Researcher: The target is a bacterial BrnT family toxin: MTPLQLRFVDNAFKHGVTEDEIWEVFLNRNLSCVIVLYRKSGAEKIYNALGASEAGRYLVIGFVKETERTYRVIHANDMKDFERKRFKKLRHKK

The starting binder is a nanobody, numbered sequentially along its chain: QVQLQESGGGLVQAGGSLRLSCAASGSVLSDALPGWYRQAPGKEREFVAAIGSGTRPNYADSVKGRFTISRDNAKNTVYLQMNSLKPEDTAVYYCAVIVDIILGIGYWGQGTQVTVSS

Backbone model:
């Protein structure tokens, strides 16, 4: 049995985003998480998750899919102002 | 195809307890990230609890210390023990699973009503 897993590279936490906040973005389905393909680098696809933590912190989480069950988080940052405005607009259209 | 069926809802007085169950068809819970979400009348659906990778649970701040999520893999069932219930906990409670982080929640149950009277 292989549960769904996140792995974190060392740099994923450099901008003060915690593991718990990253999980909250993925788990908080109250219209707060949008996942987009950010870049294709060779055979590897890099995704961004845009969402909010439980406390309302707006985050962008960069990750890749390693296996069917495992994802590698490569960075997590606060949203820039224009990303926050876009995210709020997309959230309200739901 | 996966089906999720919630049970255990009902009417309870404030301060009381309920235990919700979510039975899944197949082996989806062993391969997925199951959780509970709720929707009160006139409000958006919100996260309540999930039991993540390696059995570490995650809770919404509003329920921490009062609710406990657990799983029984032999029965393919996830539970939500709800203690010290408040009228504000009144909602339809949904079981849901994330099977793919990119796709998000892949399956929803039909919901079970929890009503907490003052």
């Amino acid at each position: 049995m292989t549960p769904l897993q996140l792995r974190f590279v060392d740099n994923a936490f450099k901008h003060g985003v915690t593991e718990d906040e990253i999980w909250e973005v993925f788990l908080n389905r109250n219209l707060s998480c949008v996942i987009v393909l950010y870049r294709k680098s060779g055979a590897e696809k890099i995704y961004n998750a845009l969402g909010a933590s439980e406390a309302g912190r707006y985050l962008v989480i960069g990750f890749v899919k390693e296996t069917e069950r495992t994802y590698r988080v490569i960075h997590a940052n606060d949203m820039k102002d224009f990303e926050r405005k876009r995210f709020k607009k997309l959230r309200h259209k739901k | 195809q996966v089906q999720l069926q919630e049970s255990g809802g009902g009417l309870v007085q404030a301060g009381g307890s309920l235990r919700l169950s979510c039975a899944a068809s197949g082996s989806v819970l062993s391969d997925a990230l199951p959780g509970w979400y709720r929707q009160a009348p006139g409000k958006e659906r919100e996260f309540v609890a999930a039991i993540g990778s390696g059995t570490r649970p995650n809770y919404a701040d509003s329920v921490k210390g009062r609710f406990t999520i657990s799983r029984d893999n032999a029965k393919n069932t996830v539970y939500l023990q709800m203690n010290s219930l408040k009228p504000e906990d009144t909602a339809v409670y949904y079981c849901a699973v994330i099977v793919d982080i990119i796709l998000g929640i892949g399956y929803w149950g039909q919901g079970t009503q929890v009503t907490v009277s003052s």

Modeller: All structures and binding outcomes here are computational predictions, and none has been measured.

Researcher: The first candidate carries Asp100Trp in the binder's CDR3. What does it do?

Modeller: Asp100 forms a salt bridge with the target's Lys65 and a hydrogen bond with its Tyr71. The candidate underperforms badly in silico, and no reliable pose emerges. Tryptophan probably fails because it removes the charge pairing and adds considerable bulk. The starting design remains the incumbent.

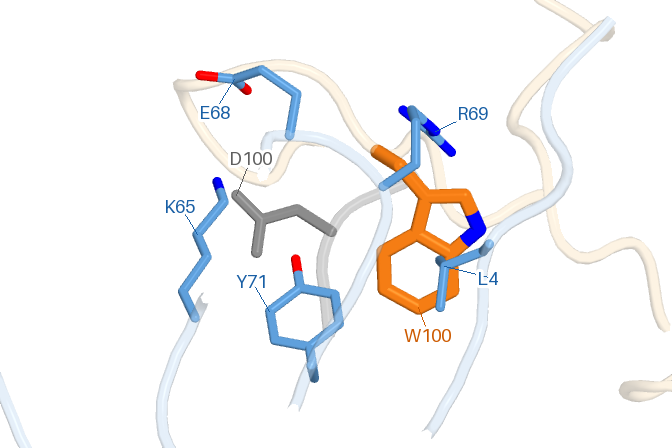
Asp100Trp laid onto the earlier pose near Lys65 and Tyr71, with the old side chain gray, the new one orange and target residues blue. Only one of the repeated predictions is pictured each time, with dashes for its possible hydrogen bonds; the text goes by what most predictions agree on, which may be fewer bonds.

Researcher: What about Ile102Arg, in the same loop?

Modeller: Ile102 rests against the target's Tyr47, Phe63, Lys65 and Tyr71. The predicted effect is neutral, so the incumbent stays. Arginine keeps those contacts, presumably through its long hydrocarbon stem, but brings positive charge close to Lys65. The binder's Asp100 salt bridge and Ile101 backbone hydrogen bond disappear.

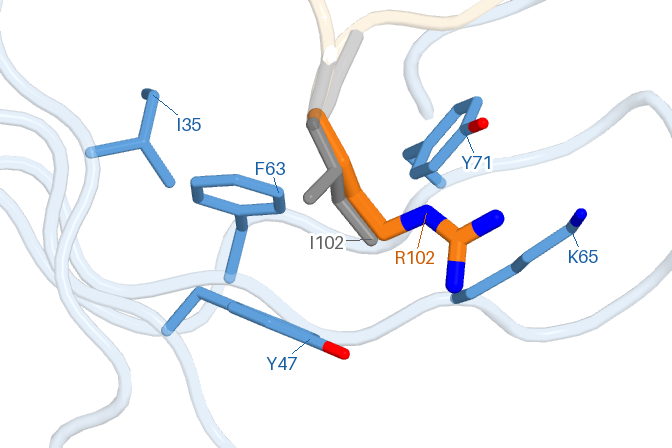
Ile102Arg beside the target's Tyr47, Phe63, Lys65 and Tyr71.

Researcher: And Ile101Lys, next door?

Modeller: Ile101 nestles among the target's Leu4, Phe26, Phe63 and Tyr71, and its backbone hydrogen-bonds to Tyr71. Lysine comes out far behind in the prediction, without a dependable pose, and is dropped. Burying a charge among such nonpolar side chains is likely costly.

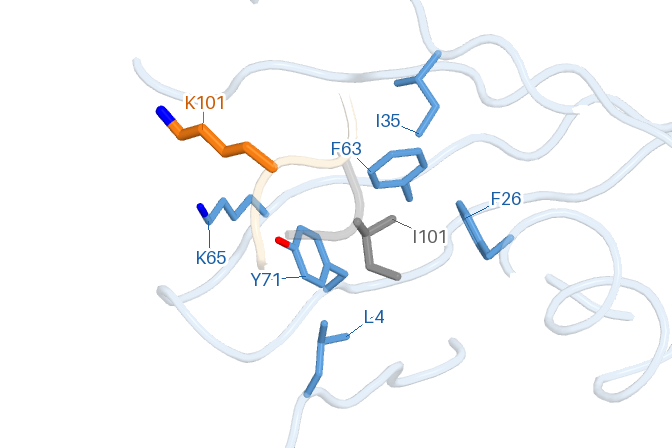
Ile101Lys laid onto the earlier pose, among the target's Leu4, Phe26, Phe63 and Tyr71.

Researcher: How does Arg56His fare in CDR2?

Modeller: Arg56 forms salt bridges with Glu19 and Asp20 on a target helix. The candidate comes out level in the prediction, leaving the incumbent in place. Histidine hydrogen-bonds to Asp20, which may be enough to stand in for the charge pairing. Elsewhere, the binder's Asp31 loses its backbone hydrogen bond to the target's Arg69.

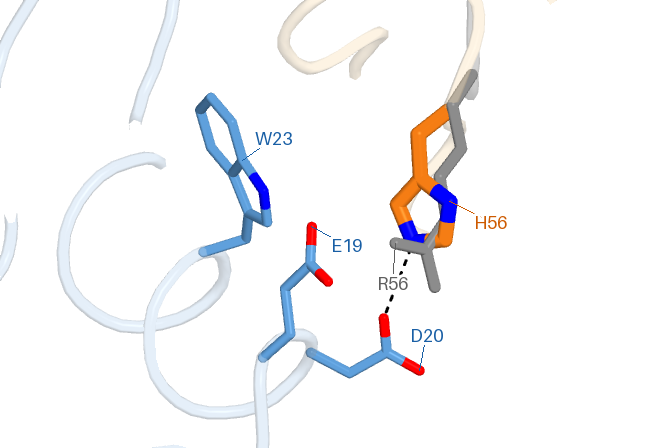
Arg56His with the target's Glu19, Asp20 and Trp23.

Researcher: What happens with Gly54Asp, also in CDR2?

Modeller: Gly54 has no consistent contact with the target. The substitution makes little difference in silico and is not kept. Aspartate finds no partner either, which probably explains the indifference, although the backbone hydrogen bond from the binder's Asp61 to the target's Glu54 is lost.

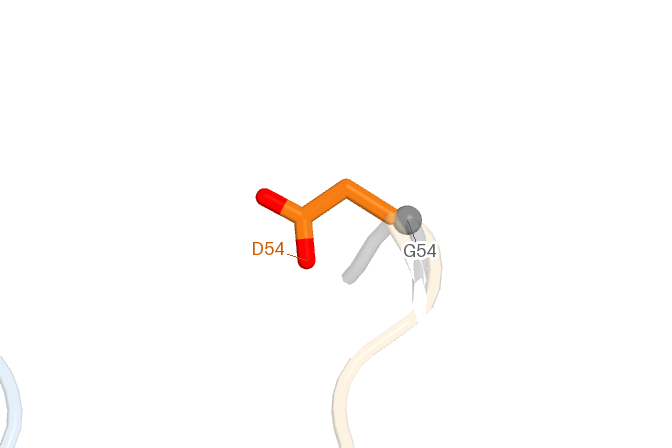
Gly54Asp, with no target residue close enough to be drawn.

Researcher: What does Asp31Ile do in CDR1?

Modeller: Asp31 lies against the target's Arg69 and hydrogen-bonds to it through the backbone. The candidate outperforms the incumbent in silico and replaces it. Isoleucine touches both Met1 and Arg69, and its backbone now pairs with that of the target's Leu4. A nonpolar, beta-branched residue plausibly suits lying along the target's extended N-terminal segment.

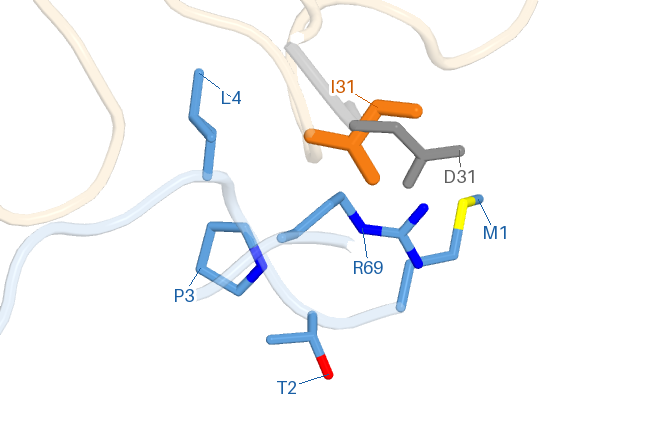
Asp31Ile near the target's Met1, Leu4 and Arg69.

Researcher: How about Ile102Tyr on that background?

Modeller: In this incumbent, Ile102 contacts the target's Tyr47, Phe63 and Tyr71, with a backbone hydrogen bond to Arg29. The predicted effect is negative, so isoleucine stays. Of those partners, tyrosine keeps only Tyr47. Its rigid ring may be unable to settle where isoleucine and flexible arginine both fit.

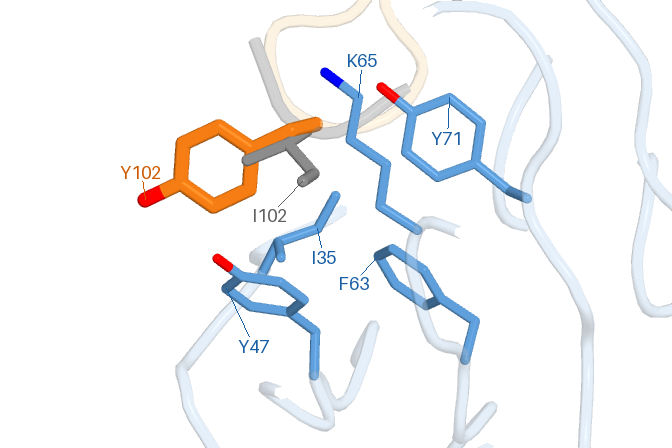
Ile102Tyr with the target's Tyr47, Phe63 and Tyr71.

Researcher: And Leu103His, one position further along?

Modeller: Leu103 only grazes the target's Arg29. Histidine comes out even with it in the prediction and is not adopted. It gains a hydrogen bond to Arg29, but through the backbone, so the side chain itself may matter little.

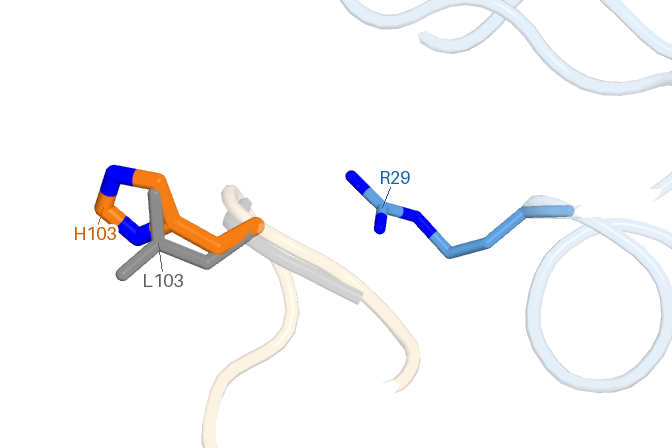
Leu103His beside the target's Arg29.

Researcher: What does the prediction say about Arg56Phe?

Modeller: Here Arg56 makes a salt bridge with the target's Asp20. The candidate underperforms in silico and is set aside. Phenylalanine hardly reaches Asp20 and cannot hydrogen-bond to it. Since histidine is tolerated, the position seems to need a polar partner for that acid, though not necessarily a full charge.

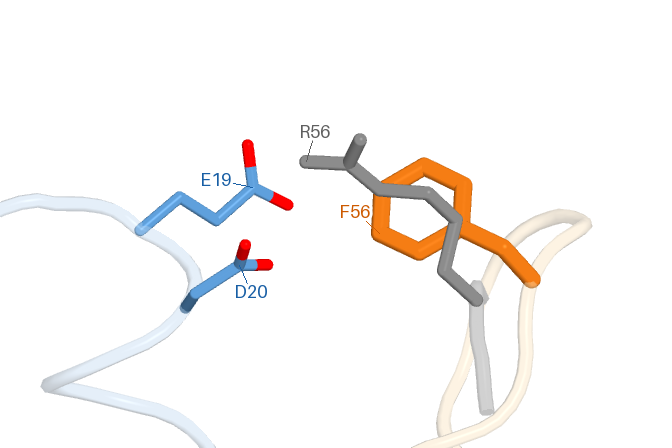
Arg56Phe near the target's Glu19 and Asp20.

Researcher: What about Ala50Arg, at the start of CDR2?

Modeller: Ala50 sits against the target's Leu27. The predicted effect is strongly negative, with no trustworthy pose, and alanine is retained. There is probably no room for a long, charged side chain where the binder meets this helix.

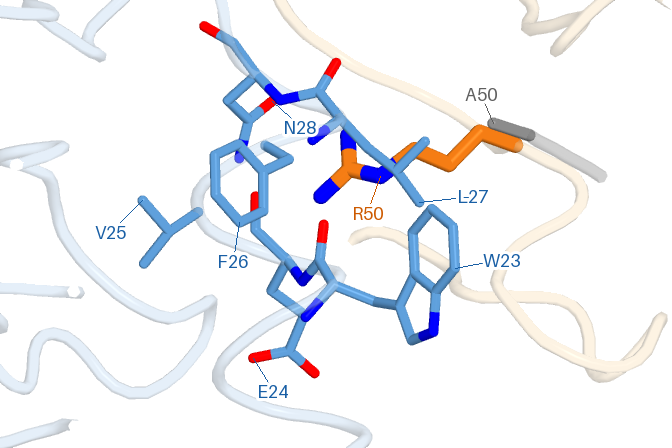
Ala50Arg laid onto the earlier pose, near the target's Trp23, Glu24 and Leu27.

Researcher: And Gly52Leu, close by?

Modeller: Gly52 makes no lasting contact with the target. Leucine comes out ahead in the prediction, and this candidate becomes the incumbent. The new side chain reaches the target's Trp23 and Leu27, apparently covering hydrophobic surface that glycine leaves open. The binder's Leu103 also gains a backbone hydrogen bond to the target's Asn30.

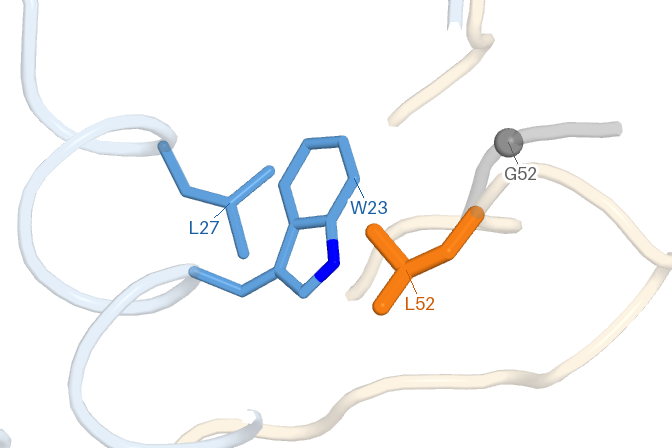
Gly52Leu with the target's Trp23 and Leu27.

Researcher: How does Ile105Val compare, in CDR3?

Modeller: Ile105 hydrogen-bonds through its backbone to the target's Asn30. The predicted effect is negligible, so the incumbent stands. Valine keeps that bond and also leans on Asn30, while the binder's Ile98 loses touch with the target's Leu4 and Leu27. These changes may offset each other.

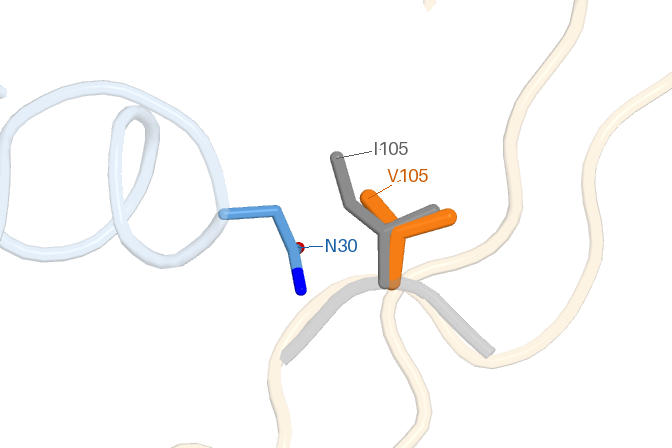
Ile105Val beside the target's Asn30.

Researcher: What follows from Ile102Ala?

Modeller: Ile102 still meets the target's Tyr47, Phe63 and Tyr71, with its backbone bonded to Arg29. Alanine comes out behind in the prediction and is discarded. It touches only Tyr71, and the loop's hydrogen bonds to Asn30 vanish, although other binder residues pick up Arg29. Alanine and tyrosine both give up much of the aromatic cluster that arginine keeps, suggesting that spanning it is what counts.

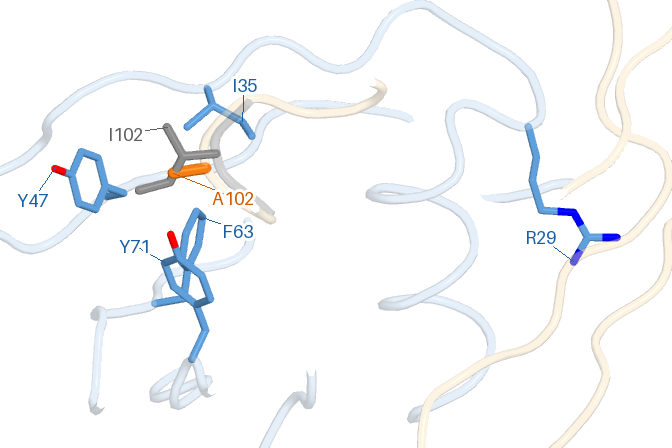
Ile102Ala with the target's Arg29, Tyr47, Phe63 and Tyr71.

Researcher: What if Leu33Tyr in CDR1 is combined with Ile101Leu?

Modeller: Leu33 contacts the target's Leu4 and Trp23, while Ile101 contacts its Leu4, Leu6, Phe26, Phe63 and Tyr71. The pair underperforms by a wide margin in silico and is not kept. Tyr33 leaves Trp23 and hydrogen-bonds to Arg69 and the Thr2 backbone. Leu101 loses Phe63 but makes backbone hydrogen bonds to Arg29 and Tyr71. The binder's Ile31 also loses its backbone pairing with Leu4. Disruption around CDR1 is a plausible cause, but this candidate cannot separate the substitutions.

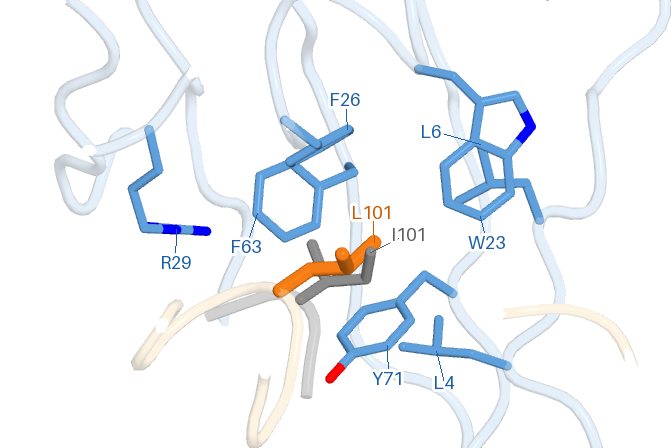
Ile101Leu among the target's Leu4, Phe26, Arg29 and Tyr71.

Researcher: And Leu33Lys by itself?

Modeller: It replaces the same leucine between the target's Leu4 and Trp23. In the prediction it comes out far behind, so Leu33 stays. Lysine keeps both contacts and even hydrogen-bonds to the Leu4 backbone, while the binder's Leu103 loses its bond to Asn30. The contacts alone hardly explain so large a drop, but a charged group may be poorly accommodated in this hydrophobic spot.

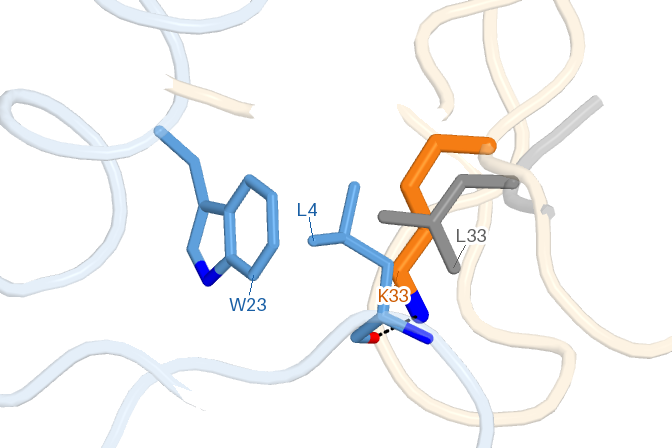
Leu33Lys with the target's Leu4 and Trp23.

Researcher: What does Ile98Val do in CDR3?

Modeller: Ile98 bridges the target's Leu4 and Leu27. The predicted effect is sharply negative, and the incumbent is unchanged. Valine, one carbon shorter, just brushes Leu4 and misses Leu27, so reach may matter. That is an incomplete explanation, since Ile105Val costs Ile98 those contacts without a penalty.

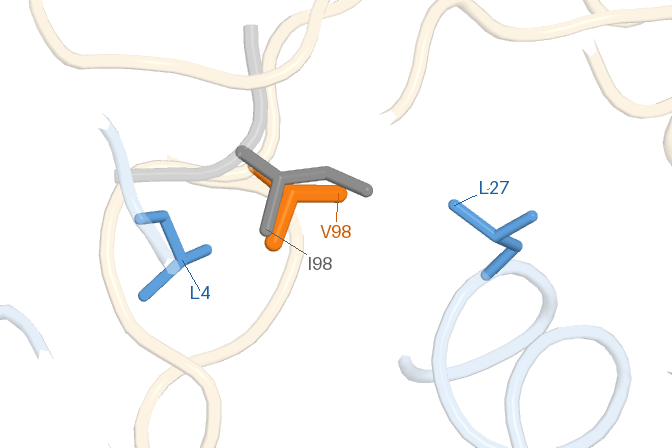
Ile98Val with the target's Leu4 and Leu27.

Researcher: How does Ile101Leu fare together with Ile105Thr?

Modeller: Ile101 occupies the target's pocket around Leu4, Phe26 and Tyr71, and the Ile105 backbone bonds to its Asn30. This candidate outperforms the incumbent in silico, and both substitutions are carried forward. Leu101 gives up Leu6 and Phe63 but rests on Arg29, with backbone hydrogen bonds to Arg29 and Tyr71. Thr105 scarcely contacts Asn30. The binder's Ile98 trades Leu4 for Arg29, and its Arg45 gains the target's Leu31. The loop may be seated better, though neither substitution can be credited alone. The result does suggest that Leu33Tyr is the liability in the earlier pair.

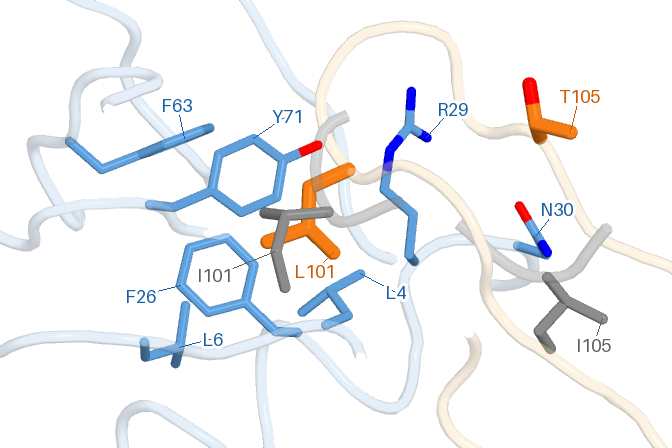
Ile101Leu and Ile105Thr with the target's Leu4, Phe26, Arg29, Asn30 and Tyr71.

Researcher: What about Asn58Phe in CDR2?

Modeller: Asn58 touches the target's Leu27. The predicted effect is positive, making this candidate the incumbent. Phenylalanine keeps Leu27 and extends over Asp20 and Glu24, so its broad ring probably covers more of the helix face. The binder's Leu33 also reaches Leu27, while its Ser53 lets go of the target's Gln5.

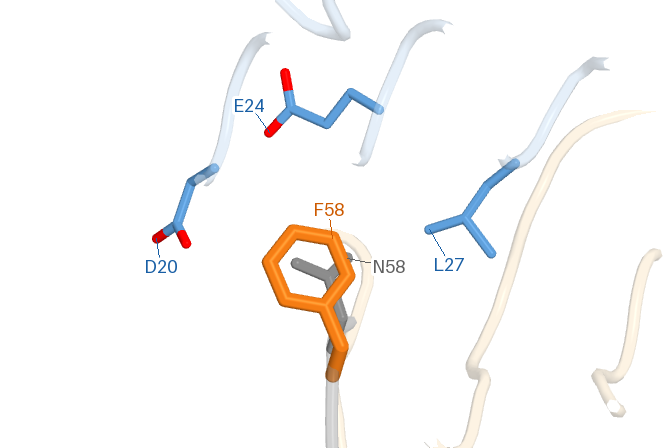
Asn58Phe with the target's Asp20, Glu24 and Leu27.

Researcher: Which design is best overall?

Modeller: The one carrying Asp31Ile, Gly52Leu, Asn58Phe, Ile101Leu and Ile105Thr. It comes out far ahead of the start in the prediction, with a confidently modelled interface. Its sequence is: QVQLQESGGGLVQAGGSLRLSCAASGSVLSIALPGWYRQAPGKEREFVAAILSGTRPFYADSVKGRFTISRDNAKNTVYLQMNSLKPEDTAVYYCAVIVDLILGTGYWGQGTQVTVSS

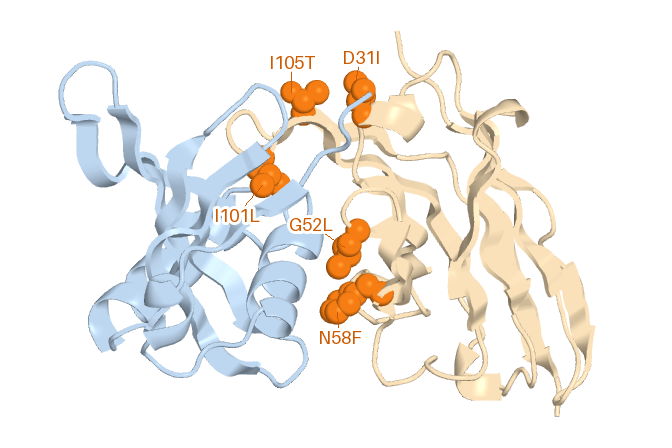
The final complex, with the target pale blue, the binder pale orange and the side chains that differ from the start as orange spheres.

Researcher: So what does this target want from a binder?

Modeller: The predictions favor hydrophobic coverage of the target's Trp23 and Leu27. The binder supplies it with leucines at 33 and 52, a small residue at 50, phenylalanine at 58 and isoleucine at 98, supported by framework Tyr37 and Phe47. In CDR3, they favor an aliphatic residue at 101 against the target's Leu4, Phe26 and Tyr71, and a side chain at 102 that spans its Tyr47, Phe63 and Tyr71. Isoleucine at 31 suits the target's N-terminal segment.

The favored polar anchors are the binder's Asp100, paired with the target's Lys65 and Tyr71, and a hydrogen-bond donor at 56 facing its Asp20. Binder positions 54, 103 and 105 look more permissive. The predictions argue against lysine at 33 or 101, arginine at 50, tryptophan at 100, phenylalanine at 56, alanine or tyrosine at 102, shortening Ile98 and, less certainly, tyrosine at 33.